Nanobody design against a Caldilineaceae cupredoxin domain-containing protein

The target is a cupredoxin domain-containing protein from Caldilineaceae, or possibly one domain of it: MMRALWCVAALALLLTGCSDSPGALTVAMKDMHFRQGEVHVRAGQQVTLRVVNEDGYAHAFDIDAFAIHRPLVAHETAEIIFTPEAAGQYTFYCGSPGHVAAGMTGLLIVEE

The starting nanobody, numbered sequentially along its chain, is: EVQLVESGGGLVQAGGSLRLSCVASGITISTNPMAWYRQPPGNERDWVATIPKDRTFYADSVKGRFTVSRDNAKNTLYLQMNSLEPEDTATYYCWDERNEIWGQGTLVTVSS

Predicted starting complex, target first:
Amino acid sequence: MMRALWCVAALALLLTGCSDSPGALTVAMKDMHFRQGEVHVRAGQQVTLRVVNEDGYAHAFDIDAFAIHRPLVAHETAEIIFTPEAAGQYTFYCGSPGHVAAGMTGLLIVEE
Amino acid sequence: EVQLVESGGGLVQAGGSLRLSCVASGITISTNPMAWYRQPPGNERDWVATIPKDRTFYADSVKGRFTVSRDNAKNTLYLQMNSLEPEDTATYYCWDERNEIWGQGTLVTVSS
Repeated sequence: MMRALWCVAALALLLTGCSDSPGALTVAMKDMHFRQGEVHVRAGQQVTLRVVNEDGYAHAFDIDAFAIHRPLVAHETAEIIFTPEAAGQYTFYCGSPGHVAAGMTGLLIVEE
Repeated sequence: EVQLVESGGGLVQAGGSLRLSCVASGITISTNPMAWYRQPPGNERDWVATIPKDRTFYADSVKGRFTVSRDNAKNTLYLQMNSLEPEDTATYYCWDERNEIWGQGTLVTVSS
């Protein structure tokens, strides 16, 4: 009887040495475009973005609302981790000069 | 040897026009993202226009007055500048964004 609690404690082992599997969302940049025009996430949940520069020249990934300003060299992949608290629509863009004018913008849609 | 060489700068009266050329050698620019920048006296280099492929994009200060184009047969980038203002006075630079190569610049002086 006293060992039954210990078996439950061994069950606690599964607290799951497996990492929380963050739902990595990919945002790819190619030919002066974000391949994903909209990215949907939930308020209060940690977001992992995998940002991929598929071009042979530099880009950036920027969201002013979350103070995200990440330069990417040619062919770089970066991970960006943040937790959006407020629901809403937030612009992301490439801050390299002239790239917004070329259409390098998208929307982060934070749902409740 | 890889070079971008600007020409066509000079002194022009306000309201006048100039056409700048940027001749590329050692590289083919037909599919490269190309841009014009300018550096006003005593200031930072500012973006003017971009032609990433076939579409063209402009800084607000030059929209409707300047036109960027390229001639693939001549491996040449152009900047047609119309309705010039004294505030357009600067050294103008050609930029190959893929190869990260600047030209040496051509001076444009717009007199009032």

All structures and binding outcomes here are computed predictions, not experimental measurements.

The first variant changes E to F at position 97 and R to W at position 98, both in the binder's CDR3. In the starting design, the initial baseline, E97 hydrogen-bonds to and rests against target H99, while R98 only grazes target G56 and Y57. The variant greatly underperforms in silico and has no reliable binding pose. Losing the hydrogen bond or accommodating two large rings could be responsible.

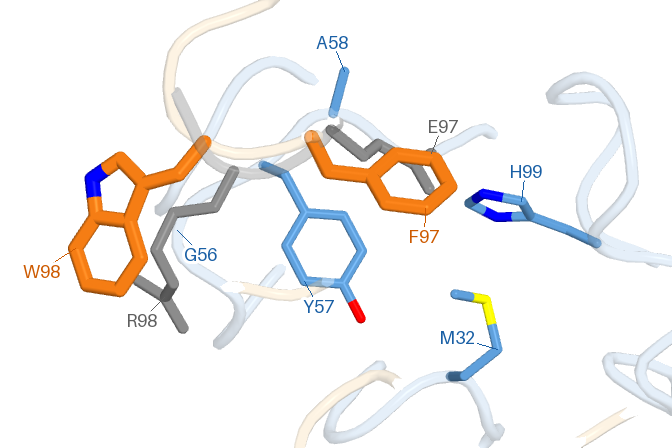
E to F at position 97 and R to W at position 98, with old side chains gray, new ones orange, and target residues, including G56, Y57 and H99, blue. In every panel, a dashed line is a polar contact in that particular model; the description keeps to bonds found in a majority of the models.

Next come P to S at position 33 in CDR1 and F to I at position 57 in CDR2. Binder P33 lies against target Y57, and binder F57 covers the target's helical A101 and A102. The result is a predicted loss, with the binder's placement uncertain. Serine may loosen a loop that proline holds in shape, though neither mutation is isolated.

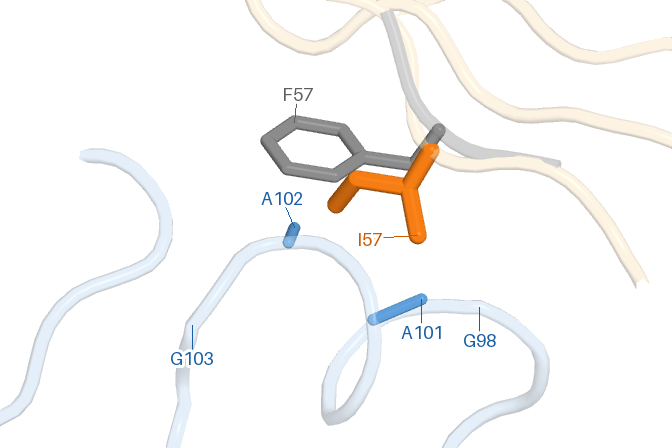
F to I at position 57, overlaid on the baseline pose near target A101 and A102.

Another variant combines E to D at position 97 with R to I at position 98, replacing the partner of target H99 and the light contact with target G56 and Y57. By the model, it is far less likely to bind. No dependable pose emerges, but aspartate keeps the negative charge, so charge alone seems insufficient in this pairing.

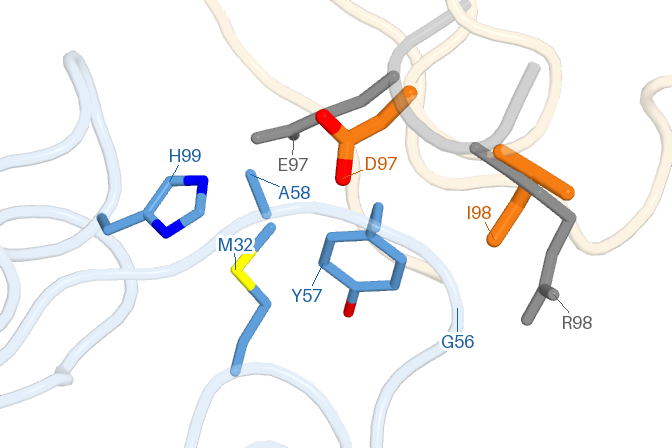
E to D at position 97 and R to I at position 98, overlaid on the baseline pose near target G56, Y57 and H99.

F to H at position 57 and E to I at position 97 alter the contacts with target A101 and A102 and with target H99, respectively. They are predicted to destabilize the complex severely, and its geometry is unresolved. Plausibly, histidine is too polar for the alanines, while isoleucine offers no side-chain hydrogen bond.

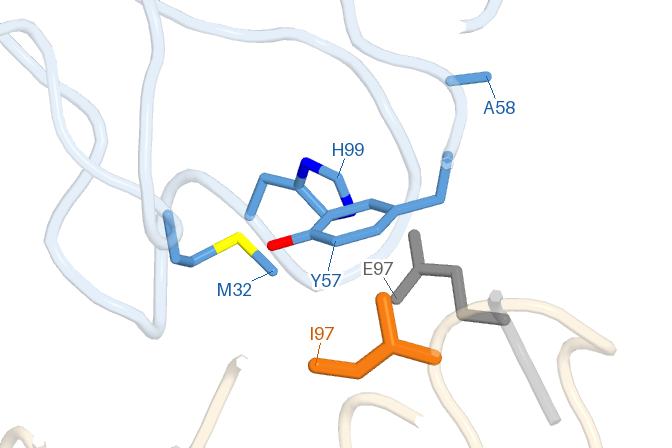
E to I at position 97 beside target Y57 and H99.

F to R at position 57 and R to Y at position 98 replace the ring on the target alanines and the residue skimming target G56 and Y57. A large predicted loss follows, without a credible pose. A charge beside alanine methyl groups may be unfavorable.

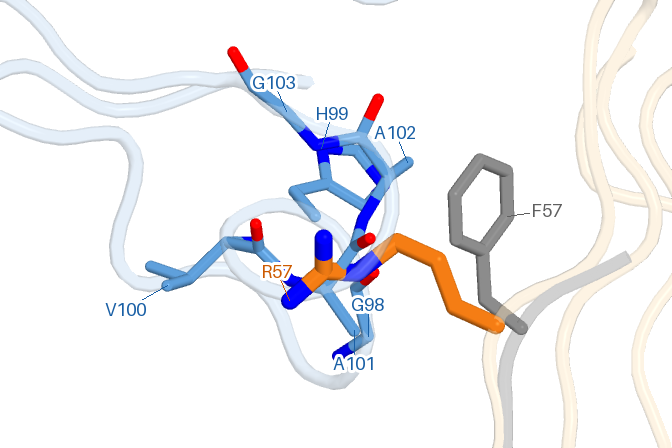
F to R at position 57, overlaid on the baseline pose near target A101 and A102.

With F to W at position 57 and E to T at position 97, the contacts at stake are target A101, A102 and H99. This variant underperforms the baseline by a wide margin in silico and cannot be placed reliably. Tryptophan may be too bulky, or threonine too short to reach the target histidine.

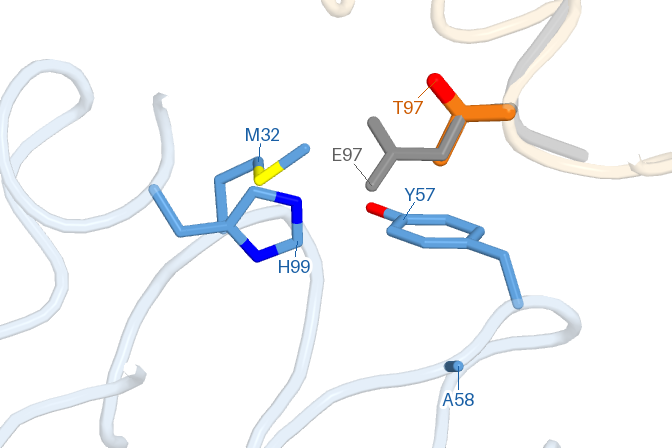
E to T at position 97, overlaid on the baseline pose near target H99.

P to E at position 52 changes a CDR2 residue touching target M32, while E to Y at position 97 changes the partner of target H99. The model rates this variant less likely to bind, and its contacts remain uncertain. Glutamate would seem a poor match for methionine's nonpolar side chain.

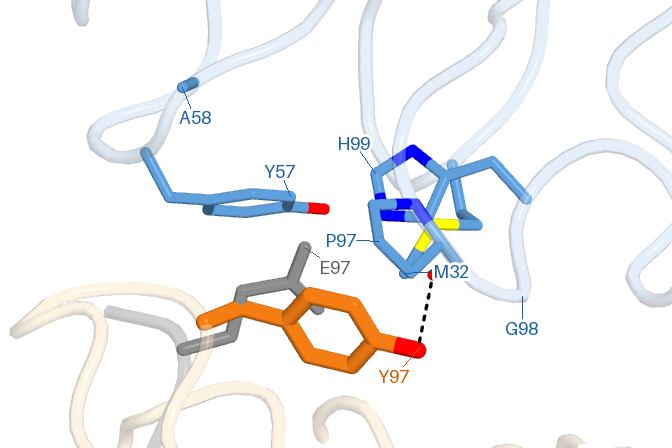
E to Y at position 97 beside target Y57 and H99.

F to K at position 57, over the target alanines, is paired with E to I at position 97, beside target H99. The predicted loss is large, with no trustworthy pose. Trading a nonpolar contact for a charge while removing a hydrogen-bond acceptor probably weakens the hold on the target helix.

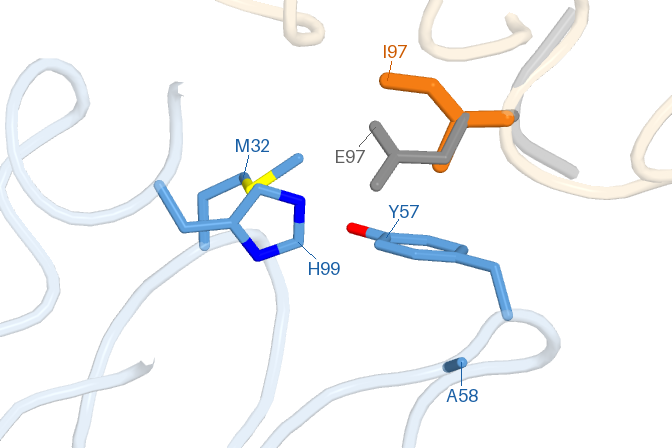
E to I at position 97, overlaid on the baseline pose near target Y57 and H99.

P to V at position 52 and R to H at position 98 replace the proline against target M32 and the arginine brushing target G56 and Y57. The variant outperforms the starting design in silico and becomes the baseline. Binder V52 still touches target M32, while binder H98 settles against target G56 and hydrogen-bonds to its backbone. Target D31 also gains a salt bridge from binder K53 and a backbone hydrogen bond from binder R55. Removing proline may let CDR2 adjust, and histidine may fit better beside glycine's accessible backbone, but their contributions cannot be separated.

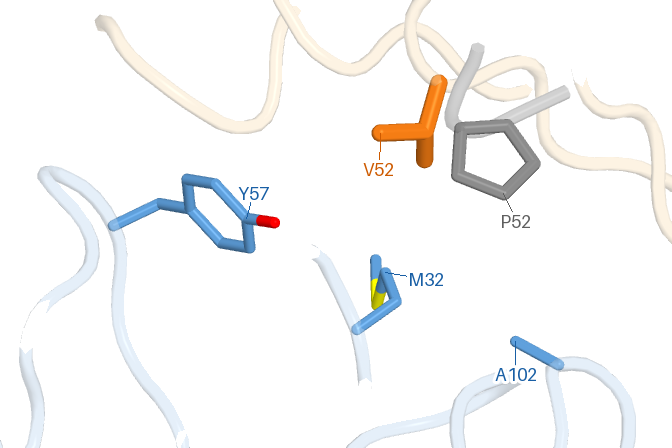
P to V at position 52 beside target M32.

On this baseline, V to F at position 52 accompanies F to V at position 57. Binder V52 touches target M32, and binder F57 now touches only target A102. The swap is predicted to stabilize the complex, and both mutations carry forward. Binder F52 keeps the contact with target M32, binder P33 joins it there, and binder V57 reaches both target A101 and A102. Redistributing bulk may let the nonpolar surfaces fit more closely.

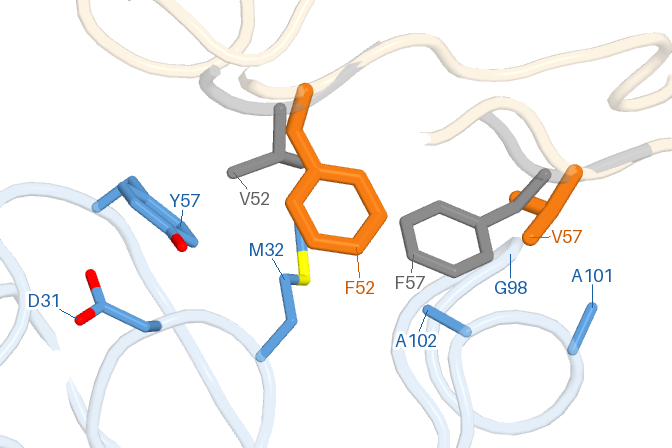
V to F at position 52 and F to V at position 57, with target M32, A101 and A102.

F to M at position 52 and V to L at position 57 revisit those contacts with target M32 and the two alanines. The model finds this variant much less likely to bind. Binder M52 retains target M32, but binder L57 touches only target A102. Binder Y37 gains a hydrogen bond to the backbone of target P97, while binder W47 loses contact with that proline. Binder P33 parts from target M32, and the salt bridge to target D31 breaks. Shape appears to matter beyond hydrophobicity alone.

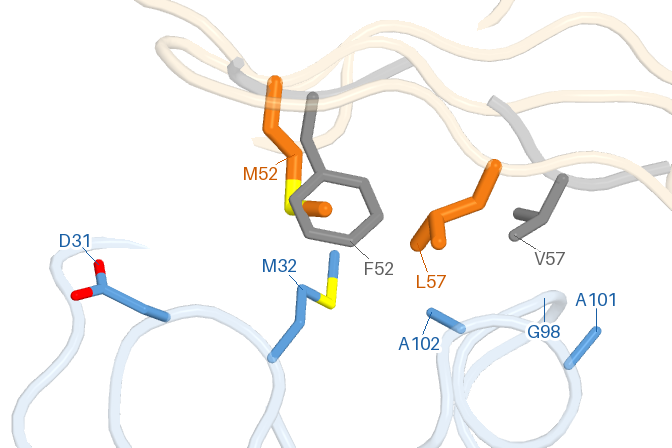
F to M at position 52 and V to L at position 57, with target M32, A101 and A102.

The next mutations are F to I at position 52 and R to Y at position 55. Binder F52 rests on target M32, and binder R55 now hydrogen-bonds to the backbone of target A102. The pair brings a steep predicted loss and no convincing pose. Isoleucine may cover the methionine less well, and tyrosine may not reproduce arginine's bond.

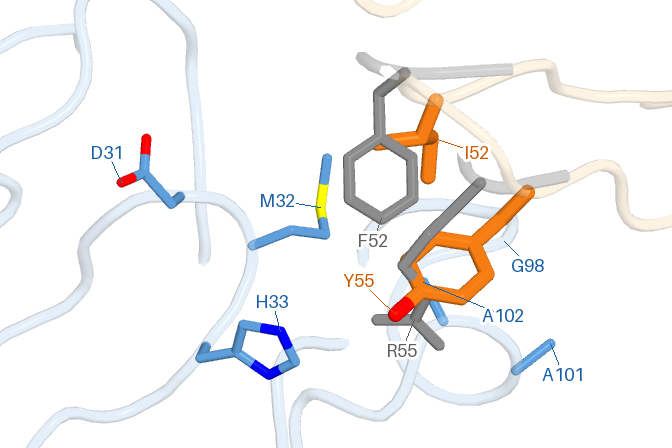
F to I at position 52 and R to Y at position 55, with target D31, M32 and A102.

K to R at position 53 changes only the binder residue forming a salt bridge with target D31. It yields a predicted gain and joins the baseline. The salt bridge persists, so the contacts alone do not explain the gain, although arginine's broad guanidinium group may meet the carboxylate with better geometry.

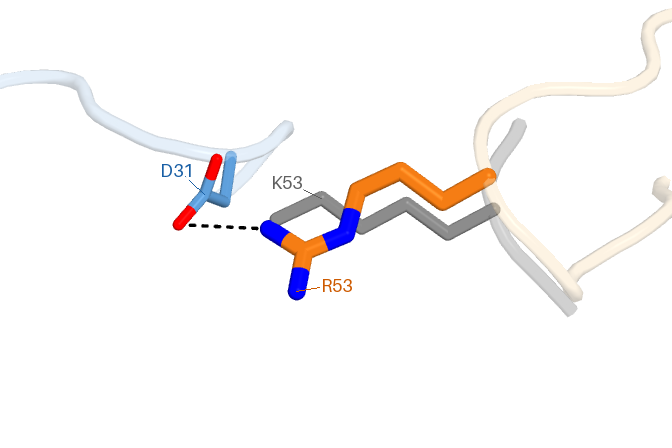
K to R at position 53 beside target D31.

P to W at position 33 replaces a compact residue touching target M32 and Y57. This mutation is predicted to destabilize the complex greatly. Binder W33 keeps both contacts, reaches target A102 and hydrogen-bonds to target Y57. However, binder F52 loses its contacts with target M32 and A102, and binder R53 loses its salt bridge. The large ring seems to displace interactions worth more than those it adds.

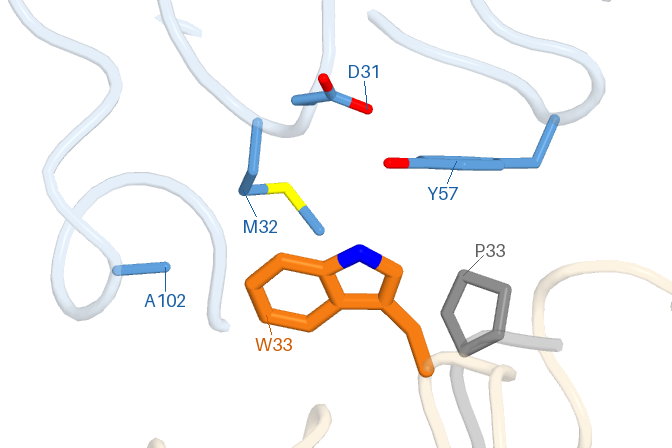
P to W at position 33 among target M32, Y57 and A102.

V to F at position 57 comes with E to L at position 97. Binder V57 covers target A101 and A102, while binder E97 leans on target Y57 and hydrogen-bonds to target H99. The variant underperforms heavily in silico, with no well-defined pose. Leucine cannot make that bond, and the restored phenylalanine may crowd binder F52.

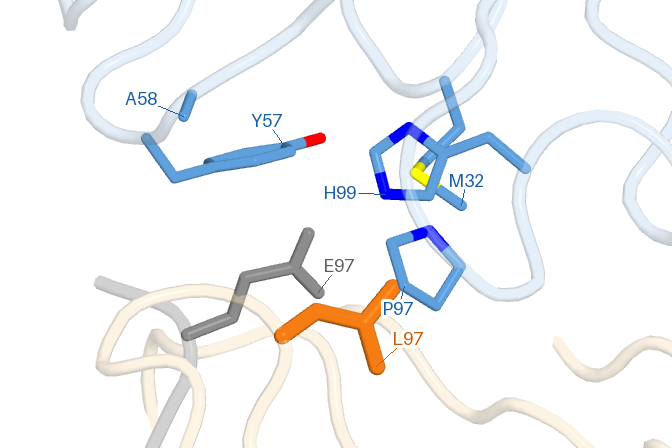
E to L at position 97 beside target Y57 and H99.

R to W at position 55 replaces the hydrogen-bond donor to the backbone of target A102. Alone, it produces a large predicted loss and leaves the pose uncertain. A rigid indole probably cannot match arginine's flexible reach or its charge.

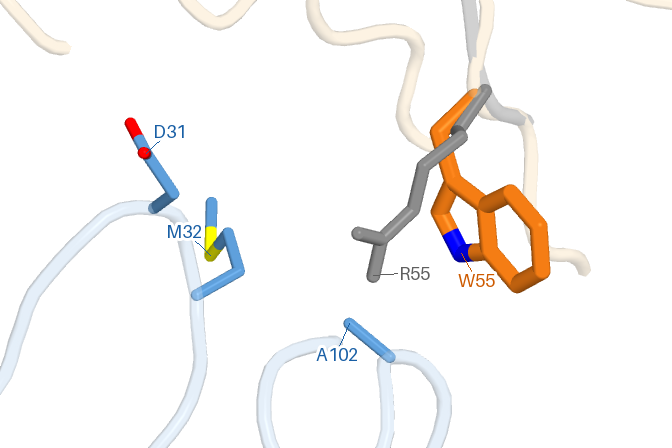
R to W at position 55, overlaid on the baseline pose near target D31 and A102.

R to Y at position 53 changes the salt-bridge partner of target D31. By the model, the variant is less likely to bind than the baseline. Binder Y53 touches and hydrogen-bonds to that aspartate, suggesting that a neutral bond does not fully replace charge pairing.

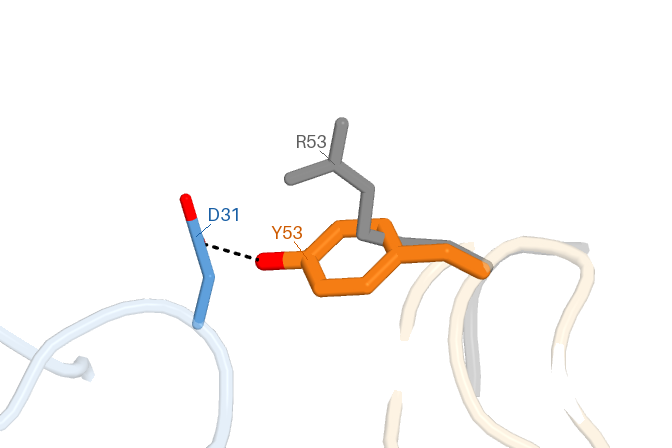
R to Y at position 53 beside target D31.

The best design carries P to F at position 52, K to R at position 53, F to V at position 57 and R to H at position 98. It far outperforms the start in silico, with moderate confidence in its predicted interface. Its sequence is: EVQLVESGGGLVQAGGSLRLSCVASGITISTNPMAWYRQPPGNERDWVATIFRDRTVYADSVKGRFTVSRDNAKNTLYLQMNSLEPEDTATYYCWDEHNEIWGQGTLVTVSS

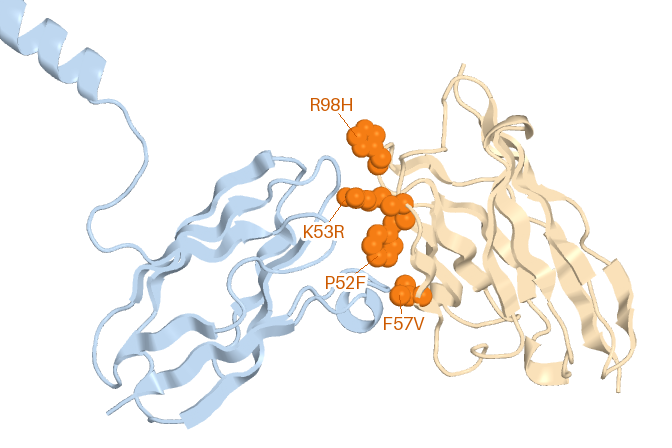
The final complex, with the target pale blue, the binder pale orange and side chains that differ from the start as orange spheres.

For this target, the predictions favor closely fitted nonpolar contacts. These are a compact binder P33 against target M32 and Y57, an aromatic binder F52 against target M32 and A102, and a small, branched binder V57 on target A101 and A102. The gain from F52 and V57 belongs to the pair. The binder's framework aromatics Y37 and W47 cover target P97, though neither is varied.

Among polar contacts, the predictions favor arginine at binder position 53 for target D31, arginine at 55 for the backbone of target A102, glutamate at 97 for target H99 and histidine at 98 for the backbone of target G56. Single mutations support both arginines. Binder H98 arrives only in a pair, and although every replacement of binder E97 underperforms in silico, each accompanies another mutation. The predictions argue against tryptophan at binder position 33 and aromatic substitutes for the two arginines, and more tentatively against charges at binder positions 52 and 57. An added contact is unlikely to help if it displaces the packing around target M32 or the salt bridge to target D31.